Target, the CipC-like antibiotic response protein from Dikarya: MGFFDHKSEESQKWQEFNEIQEGGYEPERHKAKISHELISGAAAFEAAKAWEDHKKKNGEPENHARAKEIAAGFAGAFVDRMVETHGLDFIDQEKTKRDARKRVEEAIDENGY

Starting minibinder, the first parent: PPFKDLSDLDQLRTILQGLTEGLERAKADGSFSERGVKIARKIYESTARAARELIAELEAEAQ

The two are predicted to dock like this:
Amino acid sequence: MGFFDHKSEESQKWQEFNEIQEGGYEPERHKAKISHELISGAAAFEAAKAWEDHKKKNGEPENHARAKEIAAGFAGAFVDRMVETHGLDFIDQEKTKRDARKRVEEAIDENGY
Amino acid sequence: PPFKDLSDLDQLRTILQGLTEGLERAKADGSFSERGVKIARKIYESTARAARELIAELEAEAQ
């Protein structure tokens, strides 16, 4: 009788990991109502806020390219946070990060430096 | 309940509400520069439009 096996905790963590690795597919979530566009837009918006805070603490960046680098870094981090906090494991995180970075970079381009 | 357990409609409403409140706070408390508000509003407008379109679609389906 192996009712209390230390391997049962590892087995549970492995099963949870495998469920995520199996694409995180659930029939209800596959409806795709939450799009990469919405998540990347939300992340880009939060990146713009973080970028403003960064400027207040650290001063204006050297140049336009550096401003975009810093803001894009925030955008990527916010996608990671949103996936982790809201259980969005079903989205393509790398595509969403790329789209979020692009959005904040374009907004910075359009509104100058 | 956790965001992942919300209905599709409630998930979309949550995203839209968060964006809207965030923009209003940035404008109201002066934490954003004028340029920062323009940047945030630009991103808000496209993202909020997409969210509102999906919300309207789901509300029509619930008829």

Nothing was measured in a lab; both the structures and the effects of the substitutions were computed.

## Step 1: Phe3Leu/Lys4Asp

In the binder's N-terminal loop, Phe3 rested on target His86 and Leu88, and Lys4 on target Gly87. The Phe3Leu/Lys4Asp variant's affinity was estimated to be lower than that of the parent, which was kept. No reliable pose emerged. Either the lost aromatic ring or the reversed charge could have been responsible.

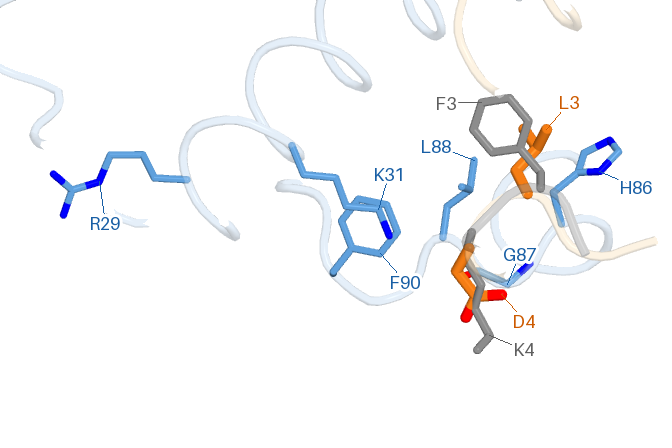
Phe3Leu/Lys4Asp near target His86, Gly87 and Leu88, with old side chains gray, new ones orange and target residues blue. Throughout, dashed lines are the polar contacts of just the one model drawn; the text follows the consensus of the predictions, so the two can differ.

## Step 2: Ala26Val

Ala26, in binder helix 1, had no consistent contact with the target. With Ala26Val, predicted affinity rose, and the variant became the parent. Valine reached target Lys49, probably adding nonpolar contact along the lysine's hydrocarbon stem.

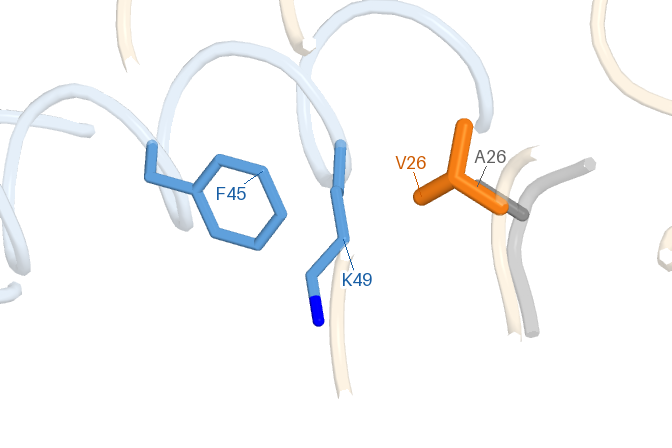
Ala26Val with target Phe45 and Lys49.

## Step 3: Gly22Ser

Gly22, a turn earlier in helix 1, only grazed target Phe45. Gly22Ser was predicted to disfavor complex formation and was dropped. Serine lay against Phe45, binder Phe3 traded target His86 for Phe17, and binder Lys38 met target Asn111. Even a small side chain here may have crowded the Phe45 ring.

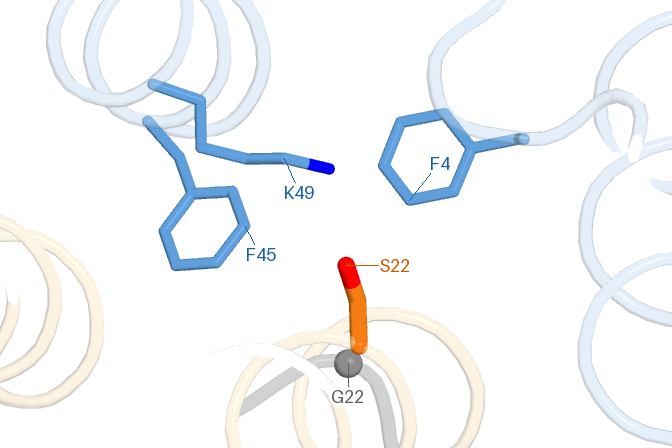
Gly22Ser with target Phe4, Phe45 and Lys49, the old binder overlaid on the new pose.

## Step 4: Phe32Tyr

Phe32, in the loop between the binder's helices, lay against target Lys49 and Glu52. Phe32Tyr left predicted affinity about the same, so the parent stayed. Tyrosine kept both contacts, although binder Phe3 lost target His86. The shared ring presumably did the work, with little added by the hydroxyl.

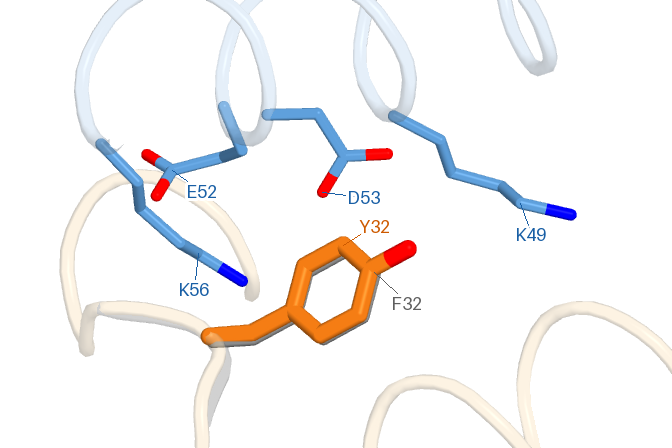
Phe32Tyr with target Lys49, Glu52, Asp53 and Lys56, the old binder overlaid on the new pose.

## Step 5: Lys4Tyr

In the parent, binder Lys4 brushed target His86 and Gly87. The Lys4Tyr variant's affinity was estimated to be lower, and lysine was retained. Tyrosine only skimmed Gly87, while binder Leu12 lost target Ile34. The ring apparently found nowhere to bury itself, though these contacts did not clearly explain the decline.

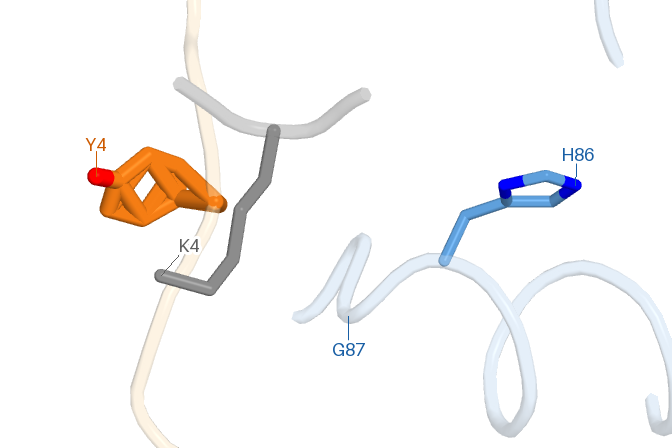
Lys4Tyr beside target His86 and Gly87.

## Step 6: Ile43Met/Ala51Ile

In binder helix 2, Ile43 sat among target Ala44, Phe45, Val104 and Ala107, and Ala51 touched target Leu38. With Ile43Met/Ala51Ile, predicted affinity fell sharply, and the pair was discarded. The binder could not be placed reliably. Flexible methionine may have fitted the pocket poorly, or isoleucine may have crowded Leu38.

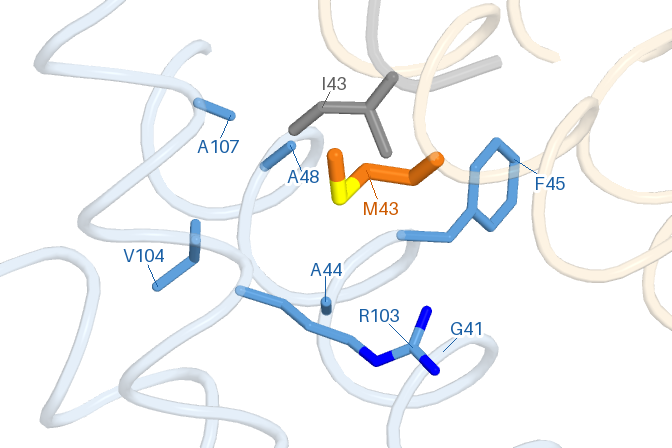
Ile43Met among target Ala44, Phe45, Val104 and Ala107.

## Step 7: Leu54Phe/Glu57Gln

Late in helix 2, binder Leu54 grazed target Lys33 and Leu38, while Glu57 had no steady partner. Leu54Phe/Glu57Gln was predicted to disfavor complex formation and was not kept. Phenylalanine met target Lys33, Ile34 and Glu37, and glutamine remained unengaged. The added contacts did not explain the loss, which could have come from either substitution.

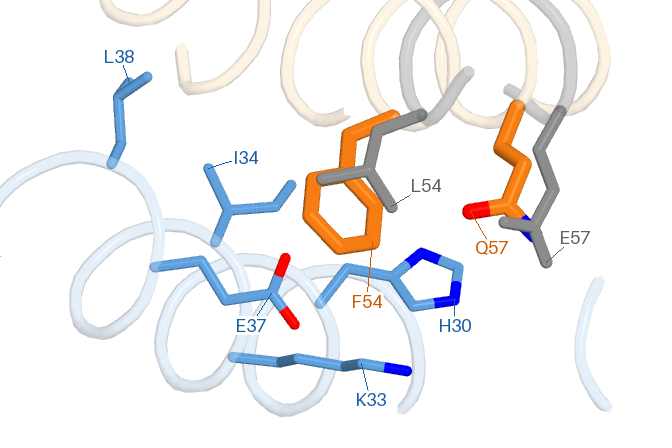
Leu54Phe/Glu57Gln with target Lys33, Ile34, Glu37 and Leu38.

## Step 8: Ile39Ser

Ile39, early in binder helix 2, nestled against target Ala107, Ile108 and Asn111. Introduced into the binder, Ile39Ser severely compromised predicted affinity and was rejected. There was no dependable pose. Small, polar serine probably could not cover this largely hydrophobic patch.

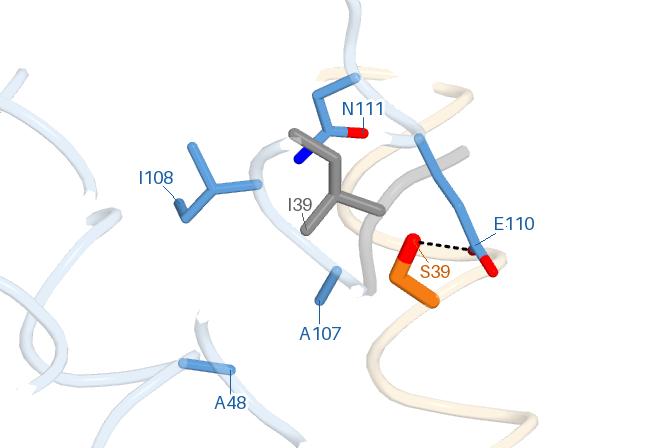
Ile39Ser facing target Ala107, Ile108 and Asn111.

## Step 9: Ala40Trp/Ile43Leu

Binder Ala40 and Ile43 both touched target Phe45, with Ile43 also reaching Ala44, Val104 and Ala107. The Ala40Trp/Ile43Leu variant's affinity was estimated to be far below that of the parent, which stayed. No trustworthy pose resulted. Tryptophan plausibly overfilled an alanine-sized space, but leucine's different branching could also have contributed.

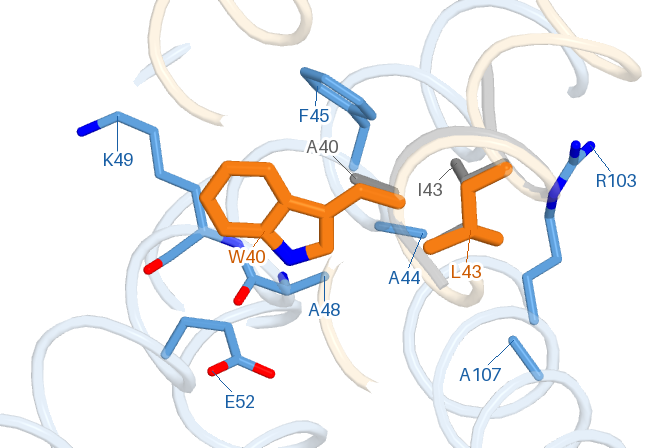
Ala40Trp/Ile43Leu with target Ala44, Phe45, Ala48 and Ala107.

## Step 10: Ile43Val/Ala50Arg

Binder Ile43 occupied the same pocket, and Ala50, two turns along, brushed target Glu37. With Ile43Val/Ala50Arg, predicted affinity fell, and neither was kept. Valine held target Ala44 and Phe45 but lost Val104 and Ala107, while arginine formed a salt bridge with Glu37.

The pose also shifted: binder Asp8 gained target Lys31, binder Ile39 gained target Trp51, and binder Thr47 left target Leu38. An underfilled pocket may have outweighed the salt bridge, or arginine may itself have displaced the helix.

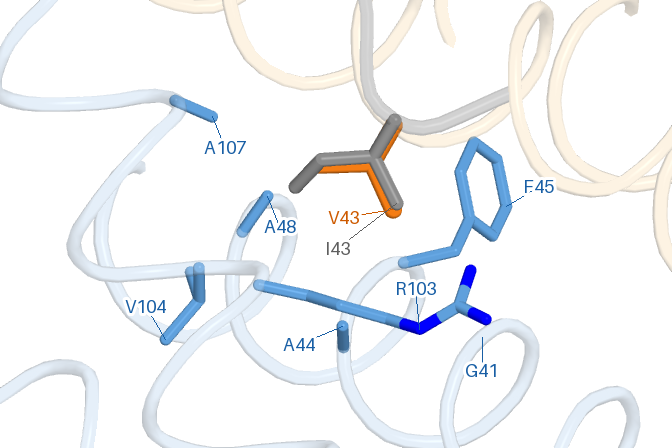
Ile43Val among target Ala44, Phe45, Val104 and Ala107.

## Step 11: Ser33Asn

Ser33, in the binder's connecting loop, hydrogen-bonded to target Glu52 through both backbone and side chain. Ser33Asn was predicted to disfavor complex formation strongly and was dropped. The complex could not be modelled with confidence. The longer amide probably could not reproduce serine's compact double hold on the carboxylate.

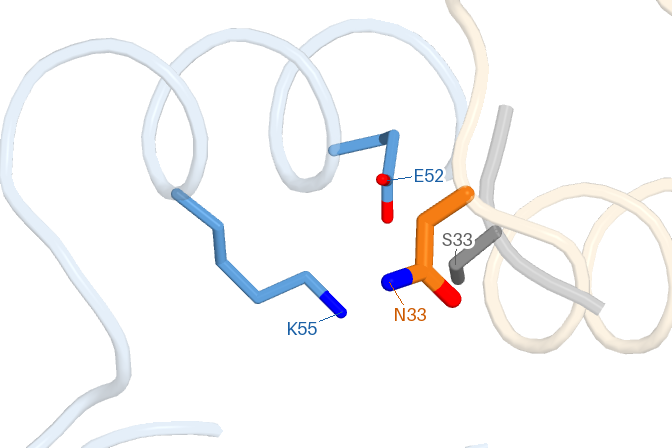
Ser33Asn beside target Glu52 and Lys55.

## Step 12: Phe32Tyr/Ile39Leu

Binder Phe32 lay on target Lys49 and Glu52, and binder Ile39 on target Ala107, Ile108 and Asn111. Together, Phe32Tyr/Ile39Leu gave a greatly reduced predicted affinity, so the parent stayed. Tyrosine kept its partners, while leucine exchanged target Asn111 for Ala48. Since Phe32Tyr alone had been neutral, Ile39Leu was the likely cause, suggesting that shape mattered here as well as hydrophobicity.

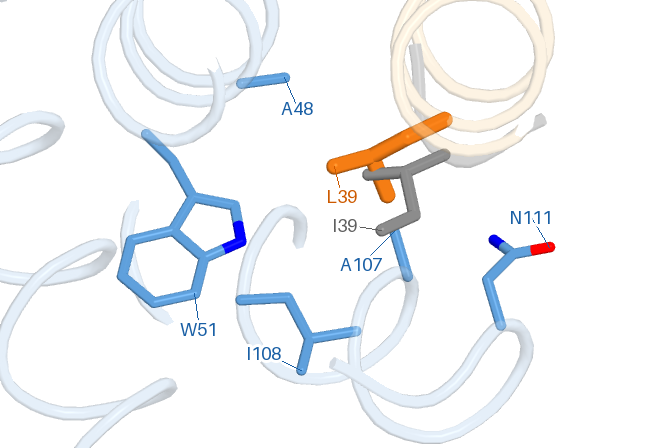
Ile39Leu with target Ala48, Ala107, Ile108 and Asn111.

## Step 13: Leu12Phe

Leu12, in binder helix 1, contacted target Ile34. The Leu12Phe variant's affinity was estimated to be lower than the parent's, and it was set aside. Phenylalanine touched target Ile34, Ser35 and Leu38, but its bulk may have kept the surrounding surfaces from settling together.

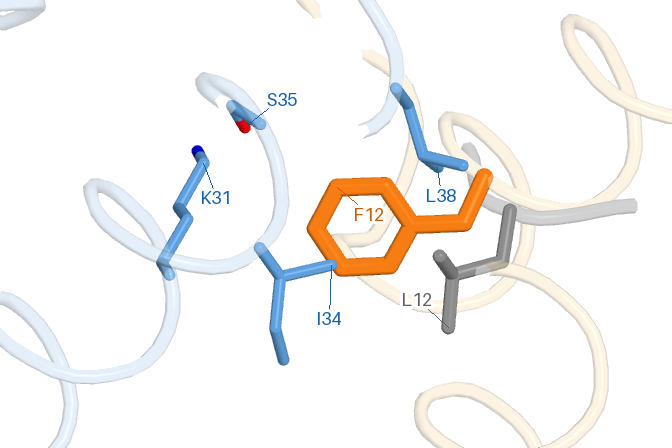
Leu12Phe against target Ile34, Ser35 and Leu38.

## Step 14: Leu12Ala

Binder Leu12, still resting on target Ile34, was next replaced by alanine. With Leu12Ala, predicted affinity rose, and the variant became the parent. Alanine only grazed target Leu38. Elsewhere, binder Arg35 gained a salt bridge to target Glu60, and binder Lys38 met target Asn111. The order of alanine over leucine over phenylalanine suggested that less bulk let the binder seat better.

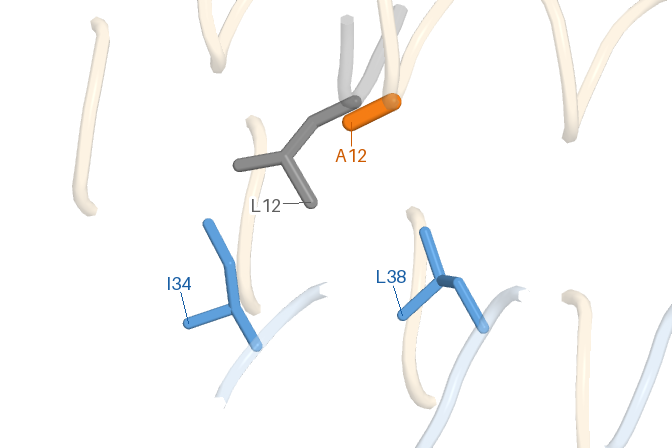
Leu12Ala with target Ile34 and Leu38.

## Step 15: Leu19Phe

Leu19, midway along binder helix 1, sat on target Ala42 and Phe45. Leu19Phe was predicted to disfavor complex formation heavily and was rejected. The ring kept both partners and added target Gly41, but binder Leu23 lost Phe45. The larger residue may have acted as a wedge.

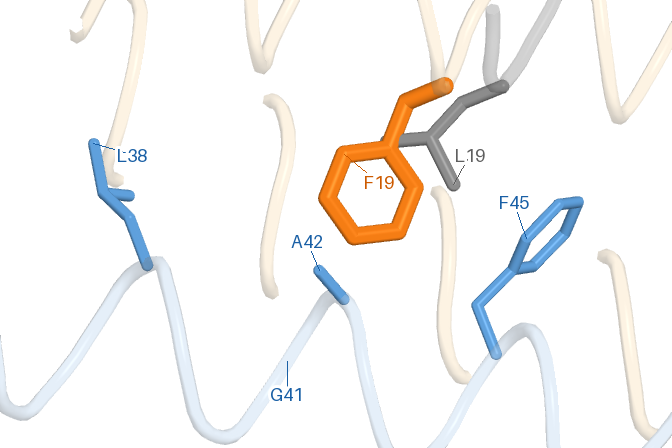
Leu19Phe against target Gly41, Ala42 and Phe45.

## Step 16: Lys4Ile/Leu19His

Binder Lys4 touched target Gly87, and binder Leu19 covered target Ala42 and Phe45. Introducing Lys4Ile/Leu19His severely compromised predicted affinity, and the parent was retained. No reliable pose was obtained. Polar histidine on a nonpolar patch was a plausible cause, although its effect could not be separated from that of Lys4Ile.

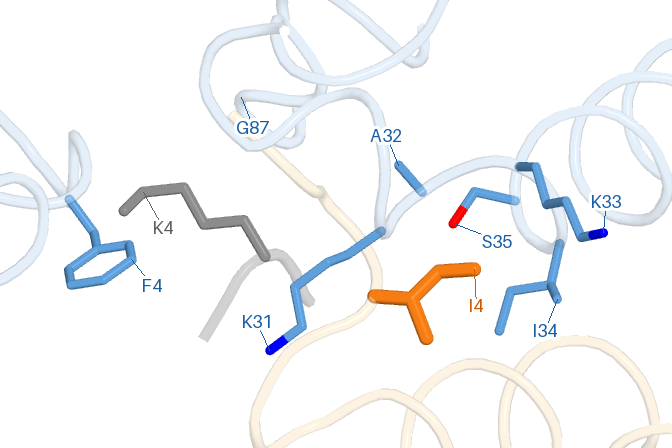
Lys4Ile with target Phe4, Lys31, Ile34 and Gly87, the variant overlaid on the earlier design's pose.

## Step 17: Val26Ile/Thr47Ile

Binder Val26 touched target Lys49, while Thr47 in helix 2 lay on target Gly41 and hydrogen-bonded to Arg103. The Val26Ile/Thr47Ile variant's affinity was estimated to be lower, and it was dropped. Ile26 added target Phe45, and Ile47 kept Gly41 but lost the hydrogen bond. Binder Ser46 bonded to Arg103 instead, and binder Ser31 lost its packing against target Lys56. Removing threonine's hydroxyl may have been the cost, but neither substitution was tested alone.

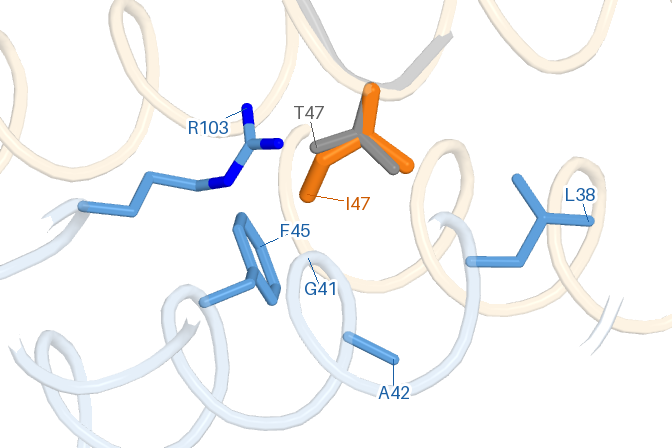
Thr47Ile with target Leu38, Gly41 and Arg103, the old binder overlaid on the new pose.

## Step 18: Ser46Arg/Ala50Glu

On binder helix 2, Ser46 grazed target Arg103, and Ala50 touched target Glu37. With Ser46Arg/Ala50Glu, predicted affinity rose, and both were carried forward. Arg46 lay along Arg103 and formed a salt bridge with target Glu106, while Glu50 formed one with Arg103. Together, these bridges apparently outweighed the like charges brought close (Arg46 to Arg103, Glu50 to Glu37) and the lost packing of binder Ser31 against target Lys56.

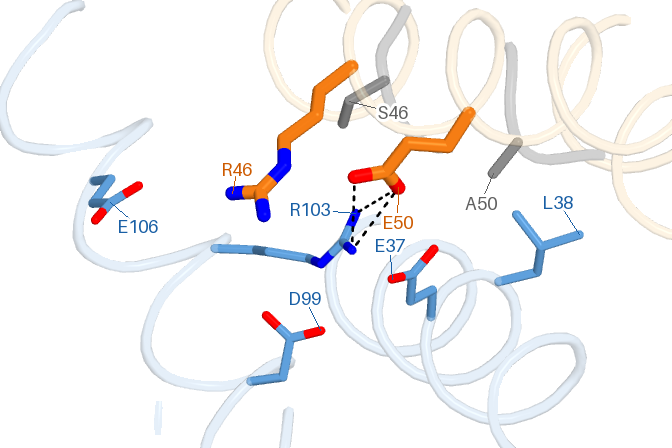
Ser46Arg/Ala50Glu with target Glu37, Arg103 and Glu106.

## Step 19: Phe3Trp/Lys42Ser

Binder Phe3 sat among target Phe4, Ile39, His86 and Leu88. Binder Lys42, in helix 2, touched target Ala107 and formed a salt bridge with Glu110. Phe3Trp/Lys42Ser was predicted to favor complex formation, and the variant became the parent.

Tryptophan contacted target Phe3, Ile34, Ile39, His86 and Leu88, whereas serine gave up the bridge and only skimmed the target. Binder Thr14, Ile15 and Leu54 gained target Gly2, Phe3 and His30, respectively. The larger ring may have filled its hydrophobic site better, though the two substitutions' contributions were not separated.

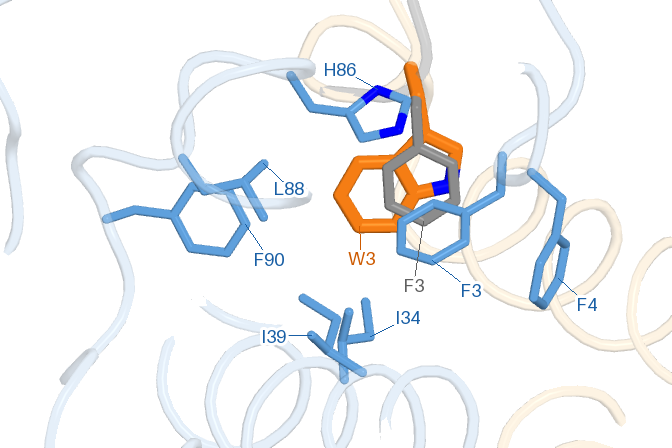
Phe3Trp among target Phe3, Ile34, Ile39, His86 and Leu88.

## Final design and the target's preferences

Best design of the series: PPWKDLSDLDQARTILQGLTEGLERVKADGSFSERGVKIARSIYERTAREARELIAELEAEAQ

It carried Phe3Trp/Leu12Ala/Ala26Val/Lys42Ser/Ser46Arg/Ala50Glu and was predicted to bind far better than the start, with a confidently modelled interface.

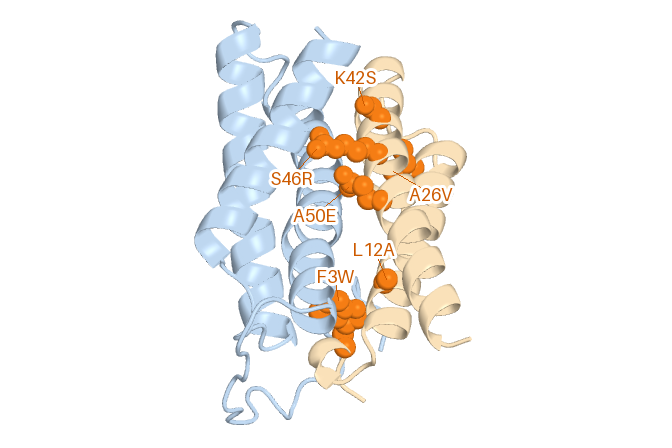
The whole final complex, with the target pale blue, the binder pale orange and side chains that differ from the start as orange spheres.

The predictions favored a closely fitted nonpolar core: binder Leu19, Leu23, Ala40, Ile43 and Tyr44 around target Phe45, and binder Ile39 against target Ala107 and Ile108. Beside it, they favored serine at binder position 33 to hold target Glu52, valine at 26 to reach target Lys49, and either phenylalanine or tyrosine at 32. Small residues did best at 12 and 22. On the evidence of paired substitutions, they also favored a large aromatic at 3, with serine accepted at 42, and a polar network from binder Arg46, Thr47 and Glu50 to target Arg103 and Glu106.

They argued against phenylalanine at binder position 12 or 19, tyrosine at 4, asparagine at 33, and serine or leucine at 39. Every variant that replaced Ile43 also fared worse, though each carried a second substitution. Extra bulk often added contacts while lowering predicted affinity, so fit appeared to matter more than size.